Substitutions in a nanobody against a DUF2635 protein

Target, a DUF2635 domain-containing protein from Desulfovibrionales: MAQNTLYLKPAKGRVVRDPRDGKALPEHGKPVLATSYWTRRLRDGDVEKTTAQAVKKAEDALAKIAKEE

Starting nanobody: QVQLVESGGGSVQAGGSLRLSCAASGKTESLYAMGWFRQAPGKEREGVAALRTFTGSTYYADSVKGRFTVSLDNAKNTVYLQMNSLKPEDTALYYCAASILYSLGLLRTKNYDYWGQGTQVTVSA

The site on the target comprised a helix face from A52 to A63, strand residues T5, Y7 and K30 to V32, loop residues between D18 and G29, and the tail from A66 to E69. Numbering is sequential along each chain and follows no antibody scheme. All structures and binding changes here were computed by a predictive model, and none was measured. Each design was built on and compared with the incumbent, the best design up to that point.

1. The first design combined Y32->F in CDR1 with R52->N in CDR2. Binder Y32 had packed against target K30 and P31 and hydrogen-bonded to the P31 backbone, while binder R52 formed a salt bridge with target E59. The bottom line was much poorer predicted binding, with no reliable pose. Losing the hydroxyl, the charge or both could have been responsible.

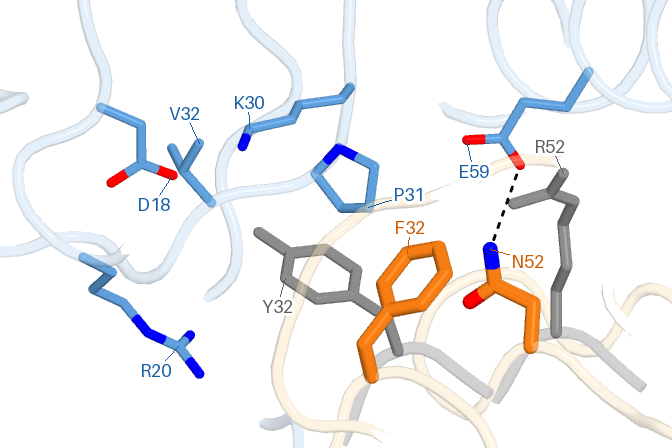
Y32->F and R52->N near target K30, P31 and E59, with old side chains gray, new ones orange and target residues blue. Here and below, any dashes link polar atoms that lie close in one sampled model; some don't hold up in repeat predictions, and the text doesn't count them.

2. Y59->R replaced a CDR2 tyrosine that hydrogen-bonded to target D60 and rested on A63. The modelled grip on the target tightened, and this design became the incumbent. Arginine kept the A63 contact and formed a salt bridge with target E69, suggesting that a long, positive side chain suited the acidic tail.

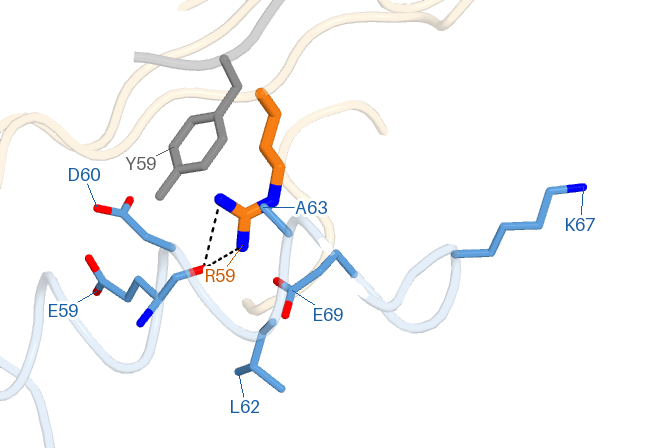
Y59->R with target D60, A63 and E69.

3. Y102->I and L104->F changed CDR3 together. Binder Y102 had packed against target P26, K30, P31 and E59 and hydrogen-bonded to H28 and E59; binder L104 lay against target E69. The variant lost much of its predicted affinity and could not be placed with confidence. Isoleucine lacks both ring and hydroxyl, a plausible cause, though the phenylalanine may have contributed.

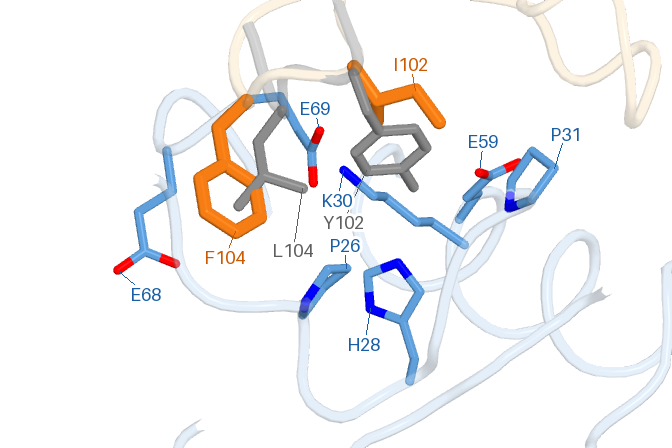
Y102->I and L104->F laid onto the incumbent's pose, with target P26, H28, E59 and E69.

4. S57->T added a methyl group to a CDR2 serine that hydrogen-bonded to target E59 and D60. Predicted affinity was lower than the incumbent's. Threonine made neither bond and only grazed target K56 and D60. Its branch probably kept the hydroxyl from lining up, and a new salt bridge from binder R108 to target E69 did not compensate.

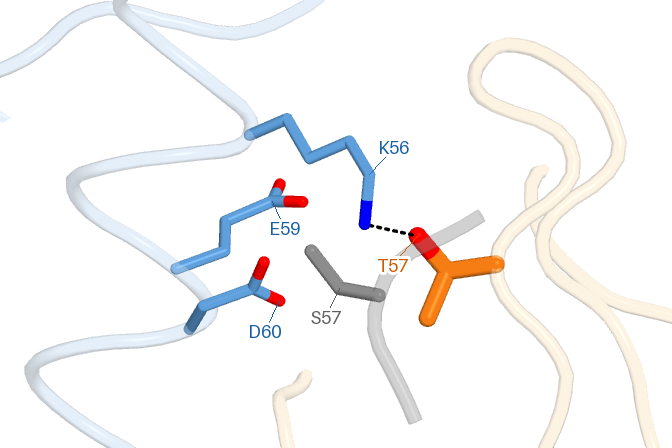
S57->T with target K56, E59 and D60.

5. Y102->L altered only the tyrosine that bridged target H28 and E59 and packed against P26, K30 and P31. With leucine in place, predicted binding fell sharply, and no dependable pose emerged. Hydrophobic bulk alone apparently could not replace a flat ring with a polar tip.

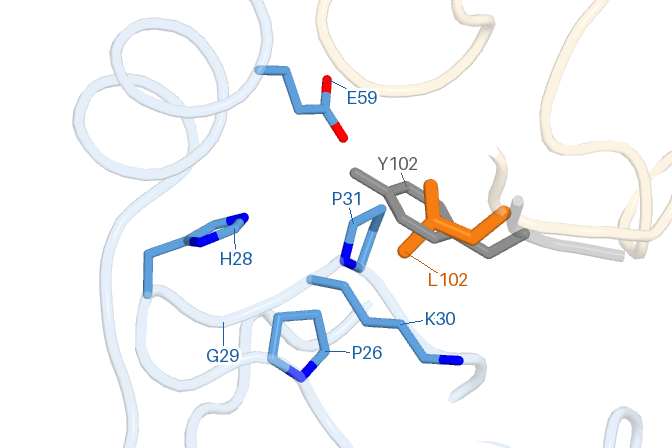
Y102->L with target P26, H28, K30, P31 and E59.

6. R52->I exchanged the arginine paired with target E59 for a branched hydrocarbon. Carrying it, the binder was severely impaired in predicted binding, and its placement was uncertain. Like the earlier asparagine, isoleucine is short and uncharged, so target E59 probably needed a positive partner with enough reach.

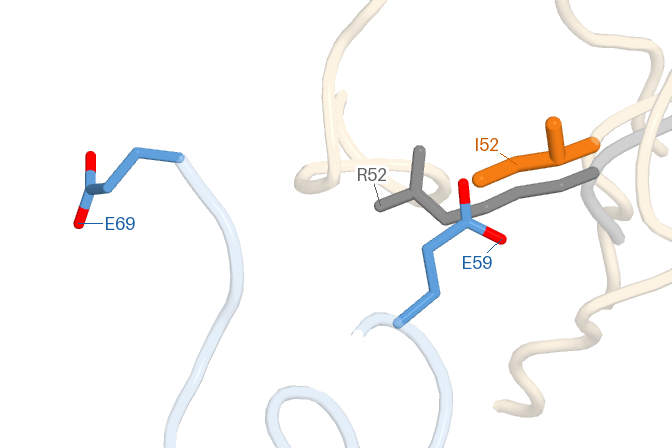
R52->I with target E59 and E69.

7. Y32->E came with L104->V. Binder Y32 had packed on target P31 and bonded to its backbone, and binder L104 touched target E69. The net prediction was far poorer binding, without a trustworthy pose. Glutamate offers no ring to lay against proline and normally cannot donate a hydrogen bond, but its effect could not be separated from that of the shorter valine.

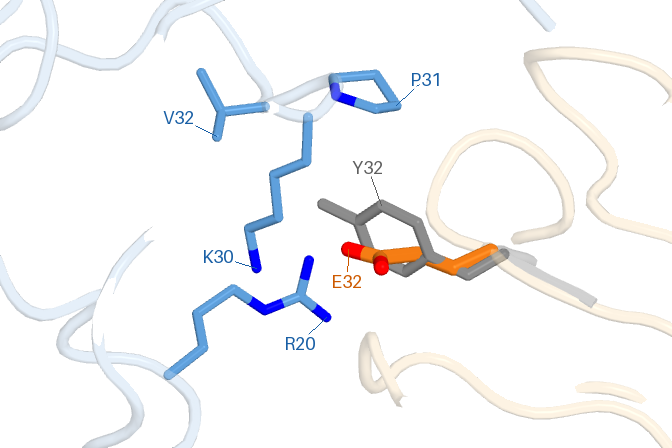
Y32->E with target R20, K30, P31 and V32.

8. Y32->W put a larger aromatic in place of the tyrosine bonded to the backbone of target P31. The predicted grip loosened greatly, and the model found no convincing arrangement. Aromatic character was evidently not enough; the position seemed to need tyrosine's particular size and hydroxyl placement.

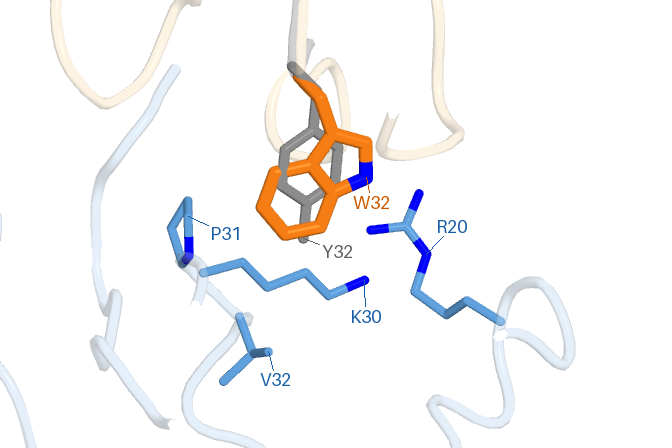
Y32->W with target R20, K30, P31 and V32.

9. G105->R added a side chain at a CDR3 glycine that had only brushed target E69. The variant gained predicted affinity and became the incumbent. Arginine hydrogen-bonded to the backbone of target K67, while binder L107 began packing on target E68 and bonding to it through its own backbone. The benefit may have come from settling this stretch of CDR3 against the tail.

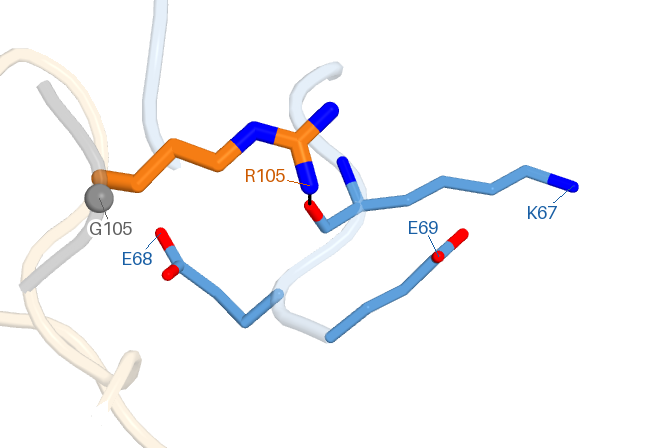
G105->R with target K67, E68 and E69.

10. Y102->S kept a hydroxyl but removed the ring that lay against target P26, K30 and P31 and carried the bonds to H28 and E59. Computed affinity was far below the incumbent's, with no credible pose. Serine was presumably too short to reach those partners or fill the space.

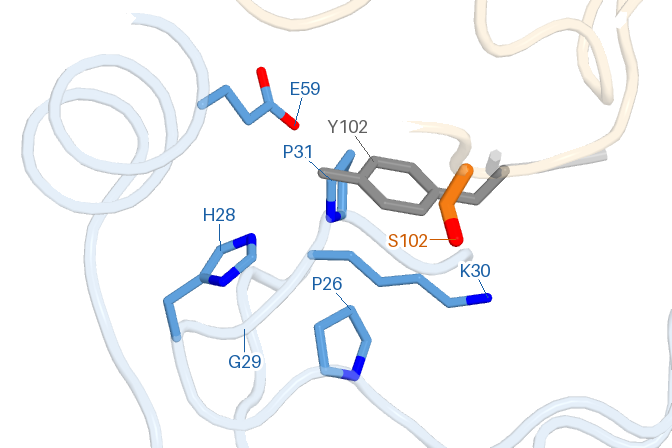
Y102->S with target P26, H28, K30, P31 and E59.

11. Y32->F was paired with L106->H in CDR3. Binder Y32 had packed and hydrogen-bonded at target P31, whereas binder L106 scarcely met target E68. With both in place, predicted binding fell steeply and the pose was unresolved. Suspicion fell on the lost hydroxyl, since L106 made so little contact, but Y32->F was never tested alone.

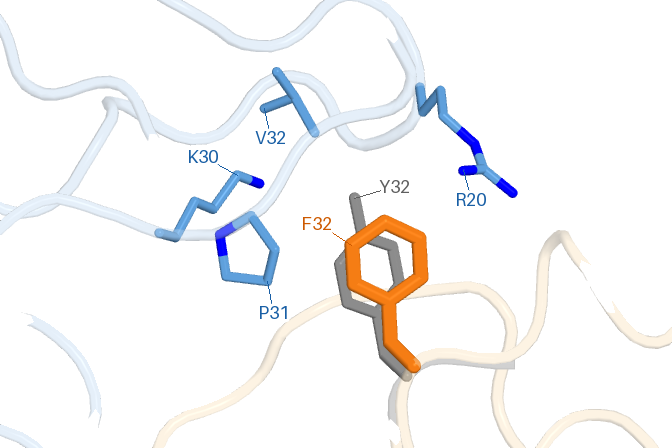
Y32->F with target R20, K30, P31 and V32.

12. T55->S removed a methyl group from a CDR2 threonine that packed against target V55, K56 and E59 and hydrogen-bonded to E59. Carrying serine, the binder was impaired in modelled binding. The new residue made only a glancing contact with target K56, and binder S57 also lost its bond to target E59. The methyl had probably both filled space and oriented the hydroxyl.

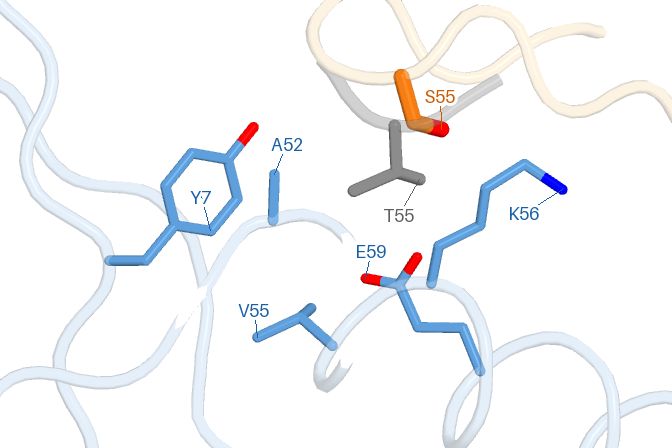
T55->S with target V55, K56 and E59.

13. R59->K replaced the binder arginine that rested on target A63 and by now formed a salt bridge with E68. The bottom line was improved predicted binding, and the design took over as incumbent. Lysine hydrogen-bonded to the backbones of target A63 and A66 and packed on A63 and E68, while binder L104 regained its starting contact with target L62. The compact amine may have suited the carbonyls at the helix end better than arginine's broad tip.

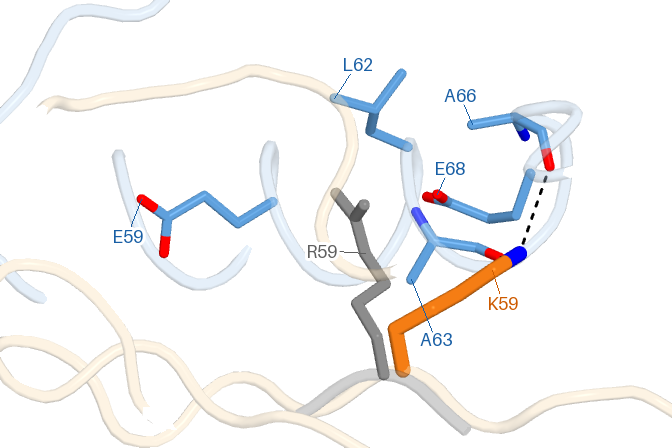
R59->K with target L62, A63, A66 and E68.

14. L107->H changed the CDR3 leucine that packed on target E68 and bonded to it through the backbone. The computed grip loosened drastically, leaving no well-defined pose. Histidine retains the same backbone, so the cause more likely lay in side-chain packing or loop shape.

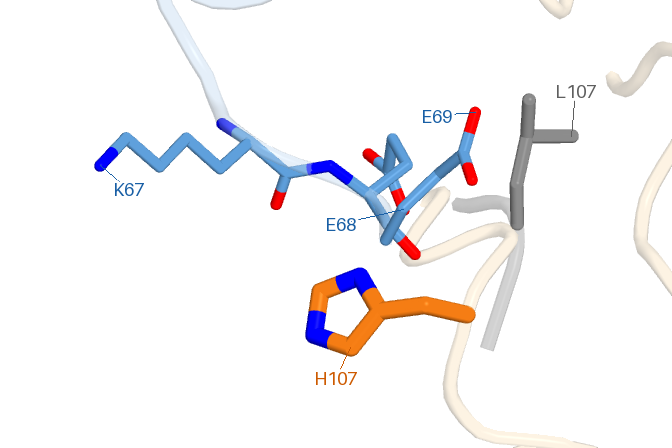
L107->H laid onto the incumbent's pose, with target K67, E68 and E69.

15. Y102->S was tried on the current incumbent, where the tyrosine still touched target P26, K30 and P31 and bonded to H28 and E59. The variant again lost much of its predicted affinity and had no reliable placement. The added lysine at binder position 59 evidently could not make up for the missing ring.

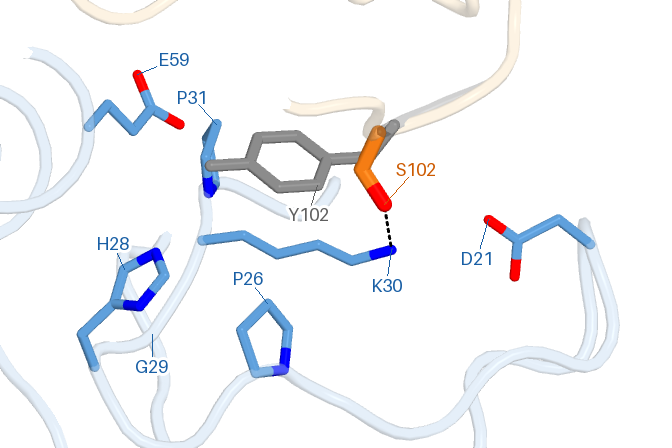
Y102->S with target D21, P26, H28, K30, P31 and E59.

16. R105->E reversed the charge of a binder residue that packed on target A66 and E68 and bonded to the K67 backbone. Predicted affinity was similar to that of the incumbent, which was retained. Glutamate kept only the packing on target E68. The earlier gain here therefore may have owed more to replacing glycine than to positive charge or that hydrogen bond.

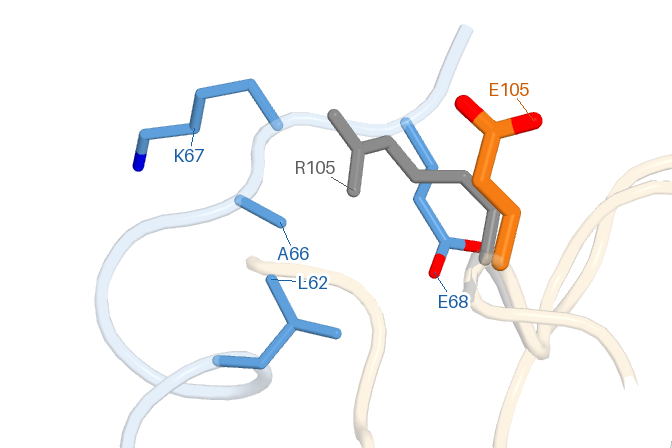
R105->E with target A66, K67 and E68.

17. Y102->W and R105->W introduced two tryptophans. Binder Y102 had spanned target P26, H28, K30, P31 and E59, and binder R105 lay along target A66 to E68. With these in place, predicted binding dropped heavily, and no pose was convincing. The other substitutions at 102 made it the likelier cause, although bulk at 105 could also have interfered.

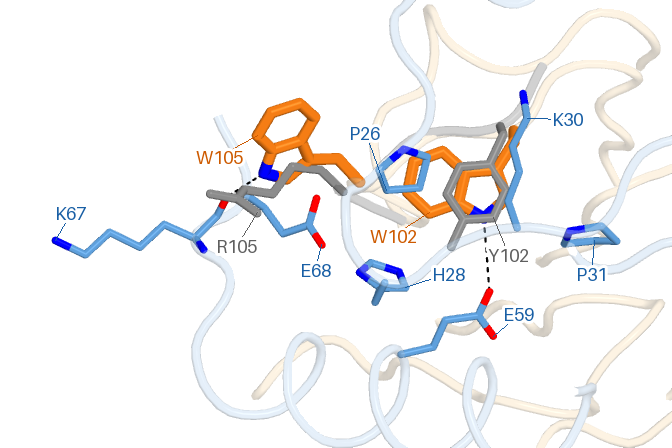
Y102->W and R105->W with target P26, H28, E59, K67 and E68.

18. L101->S and S103->N flanked binder Y102. The leucine had packed against target D21, and the serine had hardly reached target K23. Carrying both, the binder was improved in predicted binding and became the incumbent. Binder S101 hydrogen-bonded to target D21 and packed on K23, and binder N103 hydrogen-bonded to target K23. Polar side chains plausibly suited this charged loop, though neither substitution could be credited separately.

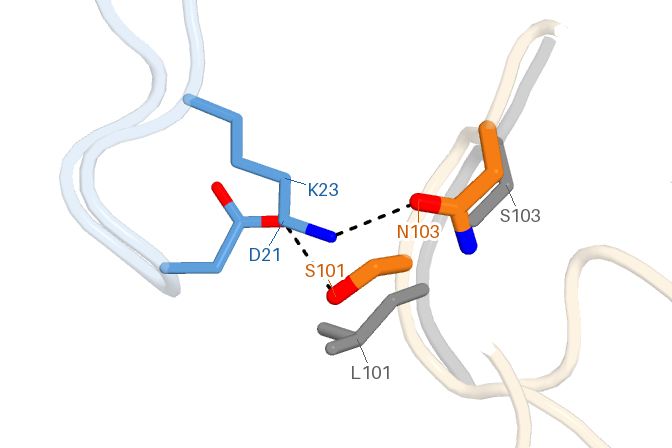
L101->S and S103->N with target D21 and K23.

19. F54->Y and K59->R changed CDR2 together. Binder F54 had packed on target T5 and P31, and binder K59 had bonded to the backbones of target A63 and A66 and touched E68. The overall prediction was much poorer binding. Tyrosine retained only target P31 and arginine only A63, while binder L104 left target L62. Arginine had already fared worse than lysine, but the added hydroxyl at 54 may have deepened the loss.

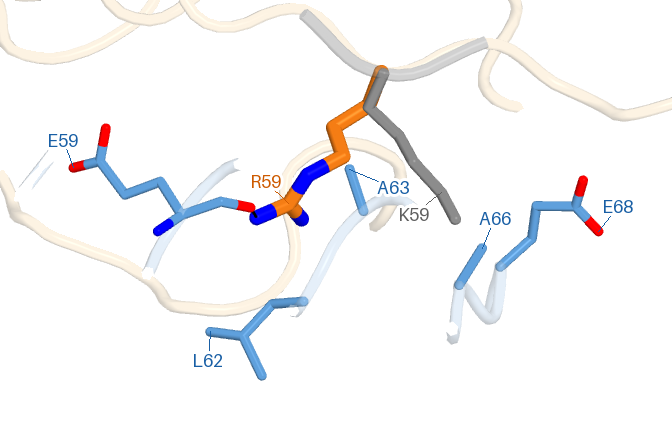
K59->R with target L62, A63, A66 and E68.

The best design overall was design 18, which carried Y59->K, L101->S, S103->N and G105->R. Its modelled interface was confident, and its predicted binding was far better than that of the starting nanobody.

Final sequence: QVQLVESGGGSVQAGGSLRLSCAASGKTESLYAMGWFRQAPGKEREGVAALRTFTGSTKYADSVKGRFTVSLDNAKNTVYLQMNSLKPEDTALYYCAASISYNLRLLRTKNYDYWGQGTQVTVSA

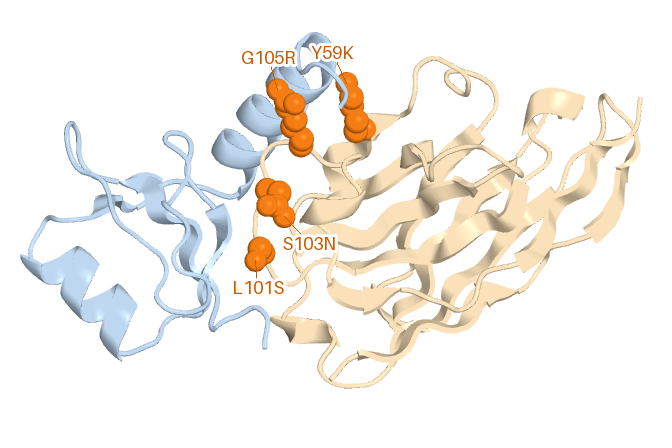
The final complex, with the target pale blue, the binder pale orange and the side chains that differ from the start as orange spheres.

The predictions favored a conserved core built around target P31 and E59. Binder Y102 and Y32 supplied rings for packing and hydroxyls for hydrogen bonds, and no design that replaced either held up. Target E59 was best served by the long, positive binder R52, together with threonine at 55 and serine at 57, where even one methyl group more or less was unfavorable.

Around that core, the predictions favored lysine at binder 59 for the end of the target helix, the polar pair S101 and N103 for target D21 and K23, and leucine at 107 against target E68. Position 105 did better with arginine than glycine, yet accepted glutamate. Binder F54 and L104 were worth keeping for their packing, though neither was changed alone. The substitutions to avoid were those that removed a core hydrogen bond or charge, resized the two tyrosines, or put histidine at 107.